# Reading an antibody interface on a Sulfuracidifex ring nuclease-like protein

The surface this antibody Fv covers spans helices, strands and loops, with hydrophobic patches set among charged side chains. It belongs to a CRISPR system ring nuclease SSO2081-like domain-containing protein from Sulfuracidifex, possibly just one domain of it. Every structure and binding outcome here comes from computation, not experiment.

Target sequence: MKLVASLGTSPGGILETFEYLRGRGIEVNDIVIVKTKDSAVSKAYDYLLSMFSCCVKLRYNDVMMGAIDLPFSDITTSDDLNELMKIVSPAINQGDYVDITGGRKAISMVMGLIAMKRKAHVVTTIVSQSKYNEVQEKLRKGHQPVTQNCSPSDKEFFCSLLSSDAVTIEINL

Starting Fv: VH: EVQLVESGGGVVQPGRSLRLSCAASGFDFSDYIMHWVRQAPGRGLEWVAVIWYSGKHKHYVDSVKGRFTISRDNSKNTLYLQMNSLRAEDTAVYFCASEDSVIYEGLAYWGQGTLVTVSS VL: DIQMTQSPSSLSASVGDRVTITCRASQSVYMELNWYQQKPGKAPNLLIFAAFQLHSGVPSRFSGSGSGTEFTLTISSLQPEDFAAYYCLQTGSDPDTFGQGTRLEIK

The two are predicted to dock like this:
């Protein structure tokens, strides 16, 4: 099964959602990130991949993470909305999980609509404001992203970005 | 299974035009981002162009901008590359490729290529 | 356009050797970097995506690392089938750009 998630300027919520699903016995093997290519989102994606590599991948070795890069940064026309629907629809199949927590509102909303149409599950993960602020401050400080051979200090840093108090809610449709 | 088959290559003189086609089968073509990649004989890979699902969004390598046009006809499951004002440096094997259907990252499916030779 | 520079451009190695190929970007491409293998007369094969993740069916002797401007592909113990050309492709900034390639030859 896939977890399809929108990404904004914060990496928080997505890996917490993944671990919630795995903790309930749901075999998520692929995490697909829907994102724009602007620099703030790309930096959040680097941190997300580092958290995945240094923290989550060590506990779960049967999961991969990839991204769908959108060809635009804003939805300004109905054509942009229709193109977003076409881009994301093939990634969301019946029984998949769609995380609408992050990213731009238009992207999250379209993903929720696709999930309804294609009979996928819709989830959202609530992270405290204090944890969100902590993550944003750590992003601003610019710790070097890491893909492999995570030192003890790299693990400490990137695992600390995961929220232990996150609450995942499935929206029953 | 996914199959991509290029056609339309050949020998042409500089300044002439050529249109390449890539026939796709084994998947719903309208659901895939498509690319052209070329390789000059004995040389490395060069990314040429990408076209998104509806054909609205496209990008090109600078060396072909204004001369090449990527397009798709989703009703015919076919990708095209219209190559105008051809130059000797456009001589290459041209591959069509599509992104992976599960992760949506990386060029996972490739055709066999079609040779374009631009010479006097 | 982002320039991708691979090093070395060619190398000779023996079966069982450990090999490292480097790809350097002219500006940050974050972790949006893929690695491809190409055997003579054939289309390329995807090895690695997102800088470090193995594509389905790729042997575990292949590994990738890096972010930003410097990336490495490592083959931990060369096998006869690994003698080929290797390319990085950045997808972090439009347009996508390949490195010039690295030819790996039998010693």
């Amino acid at each position: 099964m896939k977890l399809v998630a929108s990404l904004g300027t914060s990496p928080g919520g997505i890996l917490e959602t993944f671990e919630y699903l795995r903790g309930r016995g749901i075999e998520v093997n692929d995490i697909v990130i829907v994102k724009t290519k602007d620099s703030a989102v790309s930096k959040a994606y680097d941190y997300l991949l580092s958290m995945f590599s240094c923290c989550v991948k060590l506990r779960y070795n049967d999961v991969m993470m990839g991204a769908i890069d959108l060809p635009f940064s804003d939805i300004t026309t109905s054509d942009d909305l229709n193109e977003l629907m076409k881009i994301v629809s093939p990634a969301i199949n019946q029984g998949d999980y769609v995380d609408i927590t992050g990213g731009r509102k238009a992207i999250s909303m379209v993903m929720g609509l696709i999930a309804m149409k294609r009979k996928a599950h819709v989830v959202t993960t609530i992270v405290s404001q204090s944890k969100y602020n902590e993550v944003q401050e750590k992003l601003r400080k610019g710790h070097q992203p890491v893909t492999q051979n995570c030192s003890p200090s790299d693990k400490e840093f990137f695992c600390s970005l995961l929220s232990s108090d996150a609450v995942t809610i499935e929206i029953n449709l | 299974e996914v199959q991509l088959v290029e056609s339309g290559g050949g020998v042409v003189q500089p300044g002439r035009s050529l249109r390449l086609s890539c026939a796709a089968s084994g998947f719903d073509f309208s659901d895939y981002i498509m690319h052209w990649v070329r390789q000059a004989p004995g040389r490395g890979l060069e990314w040429v162009a990408v076209i998104w699902y509806s054909g609205k969004h496209k990008h090109y390598v600078d060396s072909v901008k204004g001369r090449f046009t990527i397009s798709r006809d989703n009703s015919k499951n076919t990708l095209y590359l219209q190559m105008n004002s051809l130059r000797a440096e456009d001589t290459a094997v041209y591959f069509c490729a599509s992104e992976d259907s599960v992760i949506y990252e990386g060029l996972a499916y490739w055709g066999q290529g079609t040779l374009v030779t631009v010479s006097s | 356009d982002i320039q991708m520079t691979q090093s070395p451009s060619s190398l000779s190695a023996s079966v069982g050797d450990r090999v490292t190929i480097t790809c350097r970007a002219s500006q940050s491409v974050y972790m949006e970097l893929n690695w491809y293998q190409q055997k003579p007369g054939k289309a390329p094969n995807l090895l690695i995506f997102a800088a470090f993740q193995l594509h389905s069916g790729v042997p575990s002797r292949f590994s990738g690392s890096g972010s930003g401007t410097e990336f490495t592909l490592t083959i931990s113990s060369l096998q006869p089938e690994d003698f080929a050309a290797y390319y990085c492709l950045q997808t972090g900034s439009d347009p996508d750009t390949f490195g010039q390639g690295t030819r790996l030859e039998i010693k």

Binder residues carry H: or L: for the heavy or light chain and are numbered sequentially along each; unprefixed residues are the target's. Initially, CDR-H2 lies over P71, E83 and I87, CDR-H3 meets the strands around D30 and A67, and the light chain reaches from K37 and D46 to the loop around T147.

## 1. H:I103Y and L:G92S

Following H:I103Y and L:G92S, the complex is predicted to be much less stable. Originally, H:I103 in CDR-H3 only grazes the strands around D30 and G66, and L:G92 in CDR-L3 grazes K37. The variant cannot be placed reliably, so contacts offer no explanation. We keep the starting design.

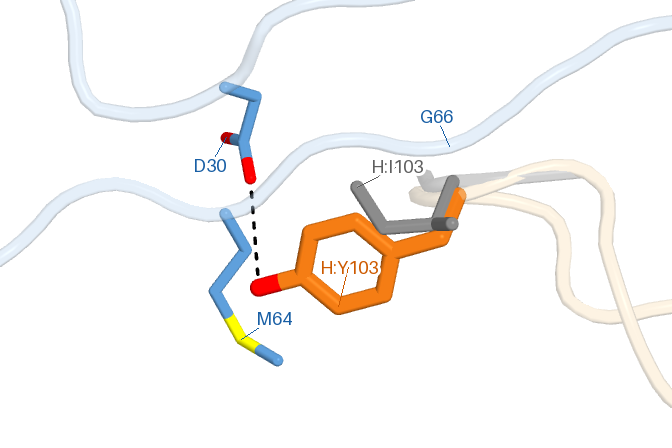
H:I103Y beside target D30, M64 and G66, with the old side chain gray, the new one orange and target residues blue. The close-ups each come from a single predicted structure, whose polar contacts are dashed; the description keeps to bonds found in a majority of the models.

## 2. H:Y53L and H:I103Y

H:Y53L with H:I103Y is worth a look because it improves predicted binding. In CDR-H2, H:Y53 rested on I87; leucine lies against both K86 and I87, and its backbone hydrogen-bonds to E83. Neighboring H:S54 gains a backbone bond to E83 too, although H:K56 loses its salt bridge with D80.

H:Y103 reaches D30 and makes a hydrogen bond that isoleucine's side chain cannot. Tyrosine is evidently tolerated here, casting suspicion on L:G92S in the previous variant. Both mutations enter the best design so far.

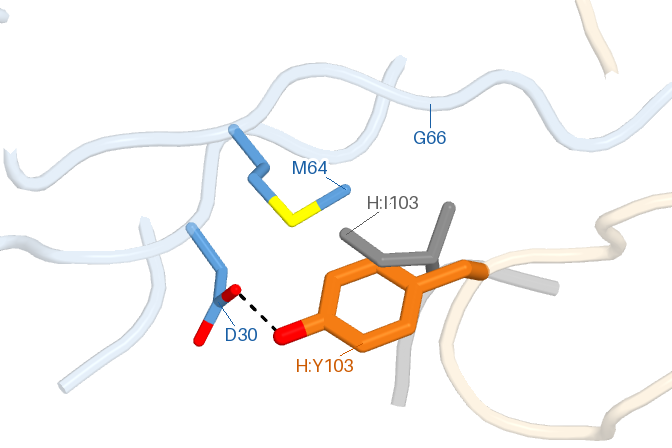
H:I103Y with target D30, M64 and G66.

## 3. H:Y103S and L:D96Y

For H:Y103S with L:D96Y, the predicted outcome against the best design so far is a large loss. Serine gives up the packing and hydrogen bond with D30, presumably because it is too short. Position L:96 in CDR-L3 only brushes K37 with either side chain. The loss of reach is a plausible cause, but the mutations are not tested separately. Neither is kept.

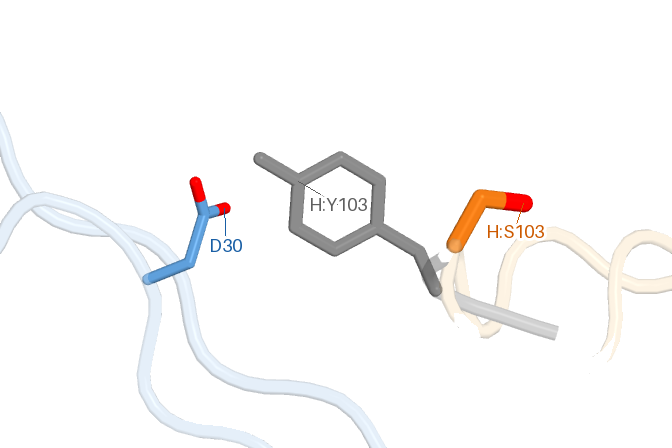
H:Y103S with target D30.

## 4. H:H57K

For the H:H57K variant, the verdict is a severely impaired binder in the prediction. This CDR-H2 histidine lies against P71, F72, D79 and E83, hydrogen-bonding to D80 and E83. Lysine might seem suited to those acids, yet it yields no dependable pose. I infer that a flat ring matters more here than positive charge. Histidine stays.

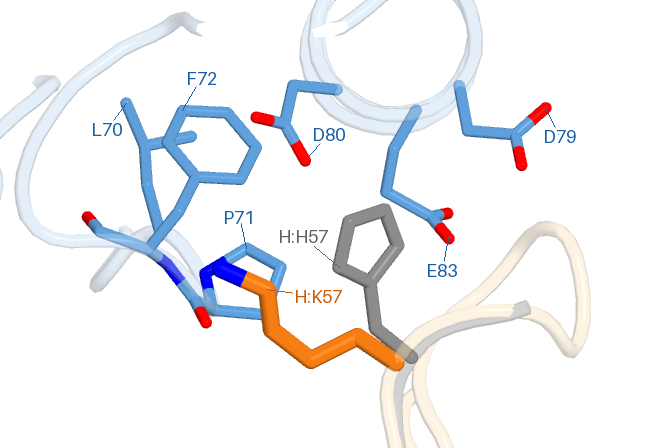
H:H57K, laid onto the earlier design's pose, with target L70, P71, F72, D79, D80 and E83.

## 5. L:E32A

After L:E32A, the modelled complex is more stable. The CDR-L1 glutamate forms a salt bridge with K35 but also sits near the like charge of D69. Alanine makes no persistent contact, while H:E105 gains hydrogen bonds to Y45 and the A67 backbone. Relieving the repulsion probably outweighs losing the salt bridge. The mutation is carried forward.

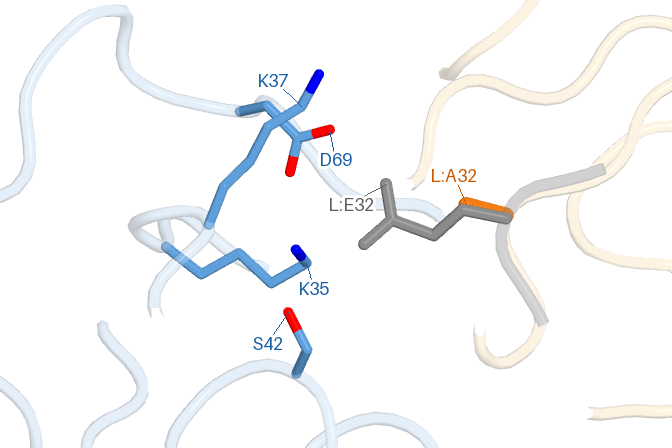
L:E32A with target K35, K37, S42 and D69.

## 6. H:G55D and L:Y30D

The pair H:G55D and L:Y30D deserves a look because it sharply impairs predicted binding. H:G55 in CDR-H2 skims E83, and L:Y30 in CDR-L1 lies against S42 and D46. The variant adopts a different pose, with H:D55 making no lasting contact and L:D30 just reaching H143. Each mutation would put an acid near a target acid in the old pose, so either could be responsible. Both are discarded.

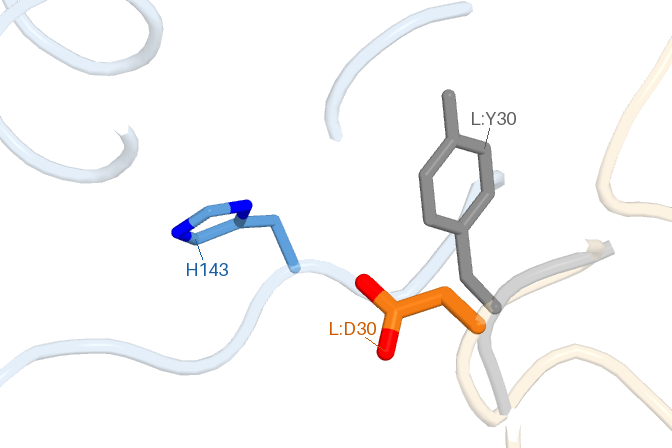
L:Y30D with target H143, the old binder laid onto the new pose.

## 7. L:Y30T and L:F49Y

The computed result for L:Y30T with L:F49Y is a large loss. Threonine replaces the ring covering S42 and D46, while framework residue L:F49, which rests on M64, acquires a hydroxyl. No trustworthy pose emerges, leaving the blame unresolved. The best design so far stands.

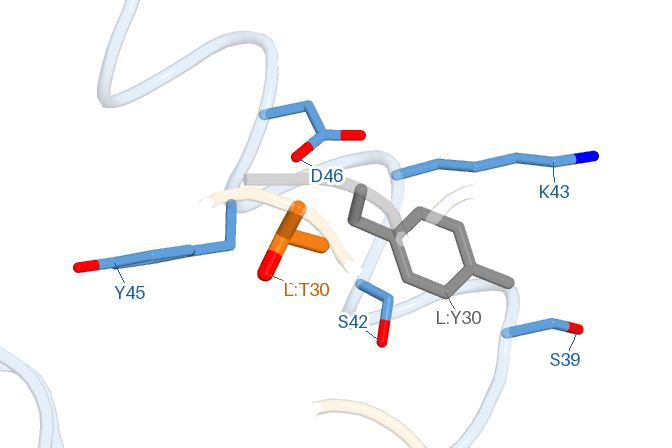
L:Y30T with target S39, S42, K43, Y45 and D46.

## 8. H:G55Q

With H:G55Q, the verdict is a far weaker predicted binder. Glutamine, like glycine, hardly meets E83, and distant light-chain contacts with D46 and P145 disappear. The local contacts do not explain this. Perhaps the CDR-H2 turn needs the backbone angles that glycine allows, which would also fit the aspartate variant. Glycine remains.

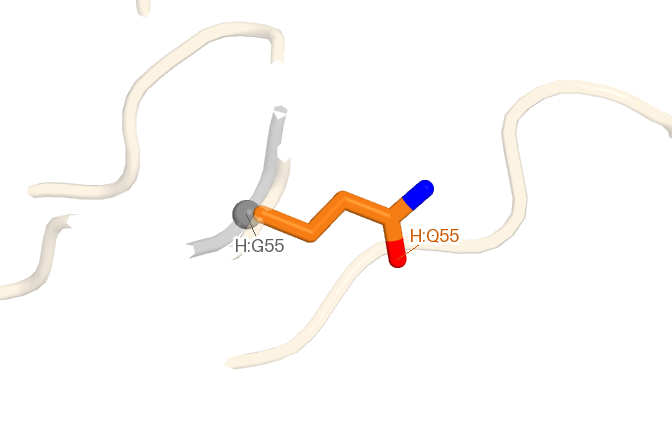
H:G55Q, with no target residue close enough to be drawn.

## 9. H:Y104S and H:E105M

Following H:Y104S and H:E105M, the complex is predicted to be about equally stable. By this stage H:Y104 only skims A67, whereas H:E105 touches A67 and hydrogen-bonds to its backbone and to Y45. Neither replacement holds a contact. Those bonds may add little net stability, or the mutations may offset each other. Neither is adopted.

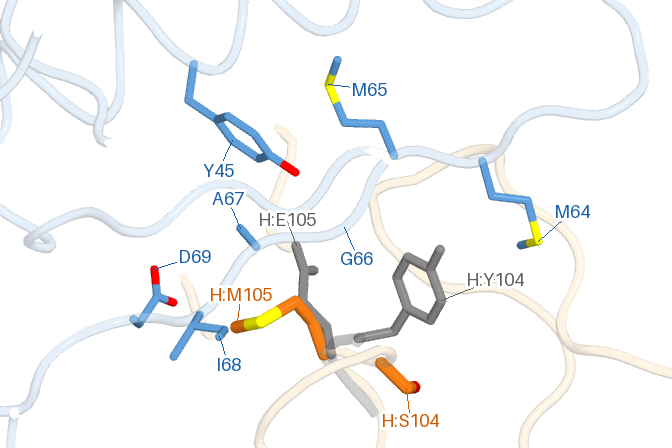
H:Y104S and H:E105M with target Y45 and M64 through D69.

## 10. H:L53Y

The reversion H:L53Y is informative because it greatly weakens predicted binding. Tyrosine still contacts K86 and I87, but the backbone bonds from H:53 and H:S54 to E83 vanish, as does the packing of H:S54 on K86. This isolates leucine's contribution: its smaller side chain probably lets the loop settle against the helix. Leucine stays.

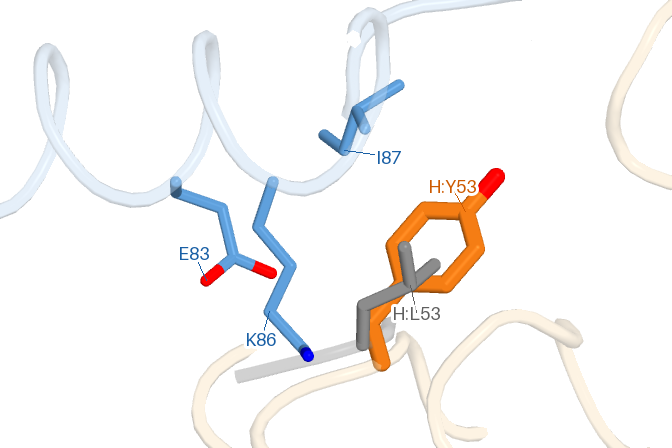
H:L53Y with target E83, K86 and I87.

## 11. H:Y104L

For H:Y104L, the predicted outcome is a loss. A marginal contact with A67 becomes a marginal one with M64, and H:E105 loses its bond to Y45. That bond also disappears in variant 9 without an overall penalty, so the contacts leave this result unexplained. Tyrosine is retained.

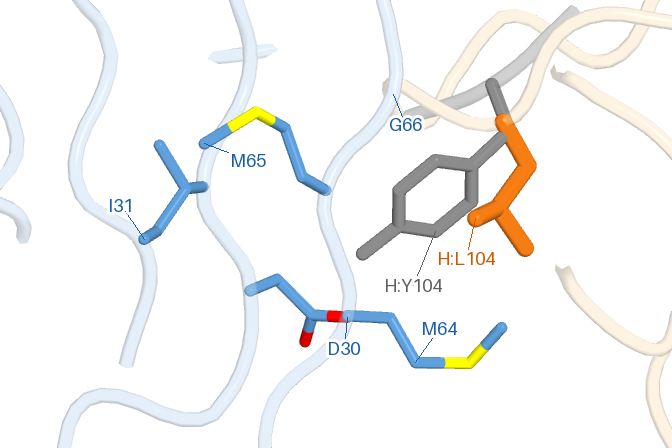
H:Y104L with target D30, I31, M64, M65 and G66.

## 12. H:L53S and H:S54L

The verdict on H:L53S with H:S54L is a weaker binder, as computed. Both backbone bonds to E83 survive, but H:S53 no longer covers K86 and I87. H:L54 lies against N82, E83 and K86 at the expense of serine's side-chain bond to E83. New polar contacts from CDR-H1 to K86 apparently do not compensate. Either mutation could account for the decline, and neither is kept.

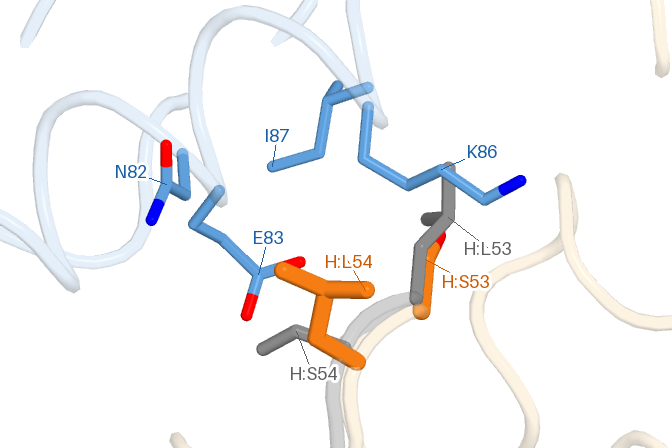
H:S54L and H:L53S with target N82, E83, K86 and I87.

## 13. L:Y30G

After L:Y30G, the predicted complex is far less stable. Tyrosine's coverage of S42 and D46 shrinks to a glancing contact with D46, and across the interface H:H57 loses F72 and D79. This single mutation suggests that the ring helps seat the whole Fv, consistent with the aspartate and threonine variants. Tyrosine stays.

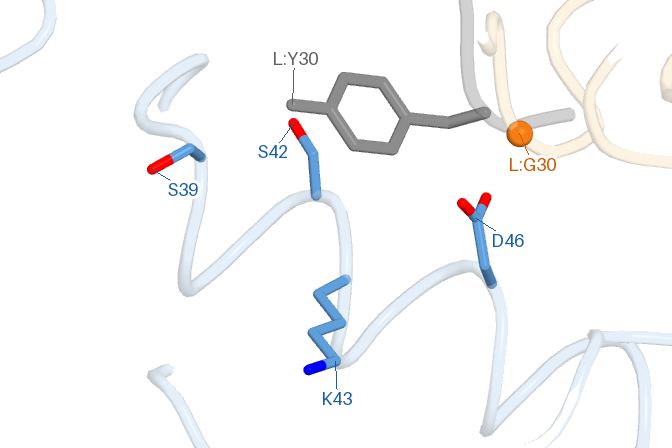
L:Y30G with target S39, S42, K43 and D46.

## 14. H:W52Y and H:H57F

H:W52Y with H:H57F merits attention because it strengthens predicted binding. H:Y52 keeps tryptophan's contact with P71 but relinquishes E83 and I87. H:F57 gives up histidine's hydrogen bonds and lies against P71, F72, D79, D80 and E83, while H:K56 gains a salt bridge with D79. Together with the lysine variant, this suggests that H:57 mainly supplies ring packing, though the credit cannot be divided between the mutations. Both are carried forward.

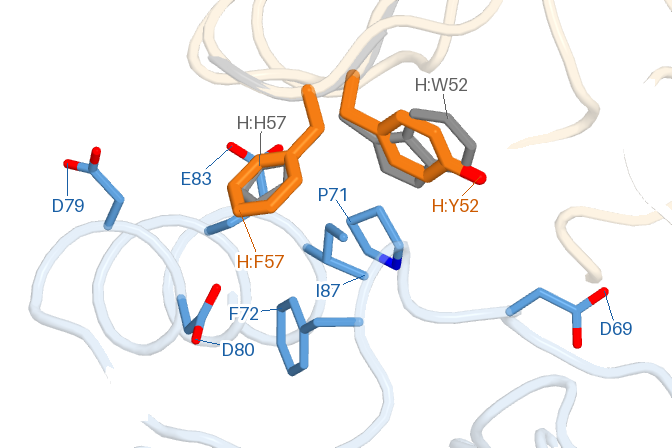
H:H57F and H:W52Y with target D69, P71, F72, D79, D80, E83 and I87.

## 15. H:V102I and L:Q53M

For H:V102I with L:Q53M, the modelled outcome is a loss. In CDR-H3, valine rests on D30, whereas isoleucine only brushes K2, V32 and P90. In CDR-L2, methionine contacts F52, M64 and M65 but sacrifices glutamine's hydrogen bond to the M65 backbone. H:Y103 also loses its backbone pairing with A67. The added hydrophobic contact seems a poor exchange for these bonds, and both mutations are dropped.

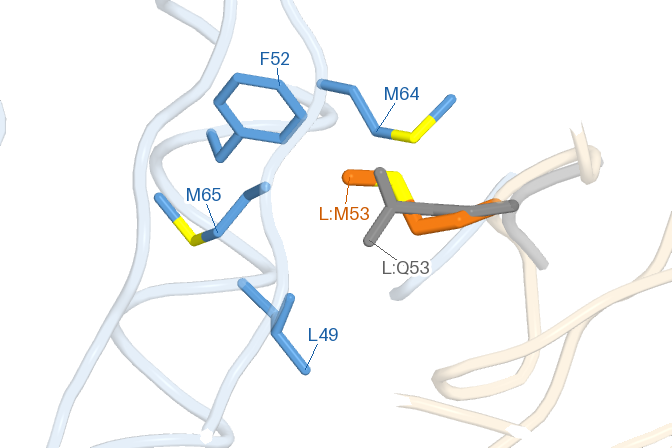
L:Q53M with target L49, F52, M64 and M65.

## What this target wants

The best design overall is variant 14, carrying H:W52Y, H:Y53L, H:H57F, H:I103Y and L:E32A. Its interface is confidently modelled, and it is predicted to bind far better than the starting Fv.

Final sequence: VH: EVQLVESGGGVVQPGRSLRLSCAASGFDFSDYIMHWVRQAPGRGLEWVAVIYLSGKFKHYVDSVKGRFTISRDNSKNTLYLQMNSLRAEDTAVYFCASEDSVYYEGLAYWGQGTLVTVSS VL: DIQMTQSPSSLSASVGDRVTITCRASQSVYMALNWYQQKPGKAPNLLIFAAFQLHSGVPSRFSGSGSGTEFTLTISSLQPEDFAAYYCLQTGSDPDTFGQGTRLEIK

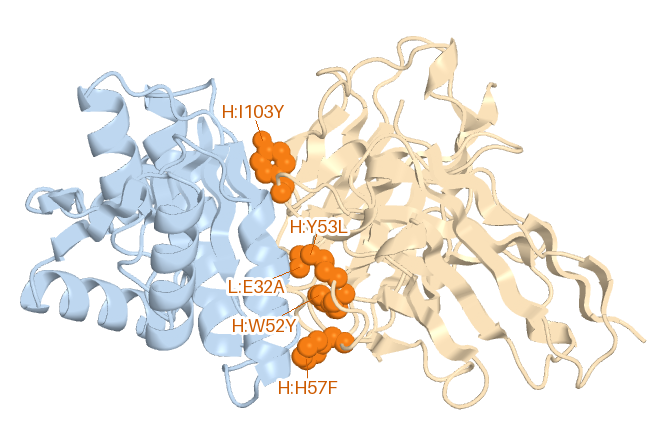
The final complex, target pale blue and binder pale orange, with side chains that differ from the start as orange spheres.

The predictions favor leucine at H:53 against K86 and I87, with the loop's backbone bonded to E83, and glycine at H:55. They favor a ring at H:57 over P71 and F72, best as phenylalanine paired with H:Y52, and tyrosine at L:30 over S42 and D46. On evidence from paired mutations, they also favor a long aromatic hydrogen-bond donor at H:103 to reach D30, along with retaining H:S54, H:V102 and L:Q53.

At L:32, near D69, the predictions prefer neutral alanine to an acid, even one that makes a salt bridge. They disfavor lysine at H:57, tyrosine at H:53, leucine at H:104, adding a side chain at H:55 and shrinking L:Y30.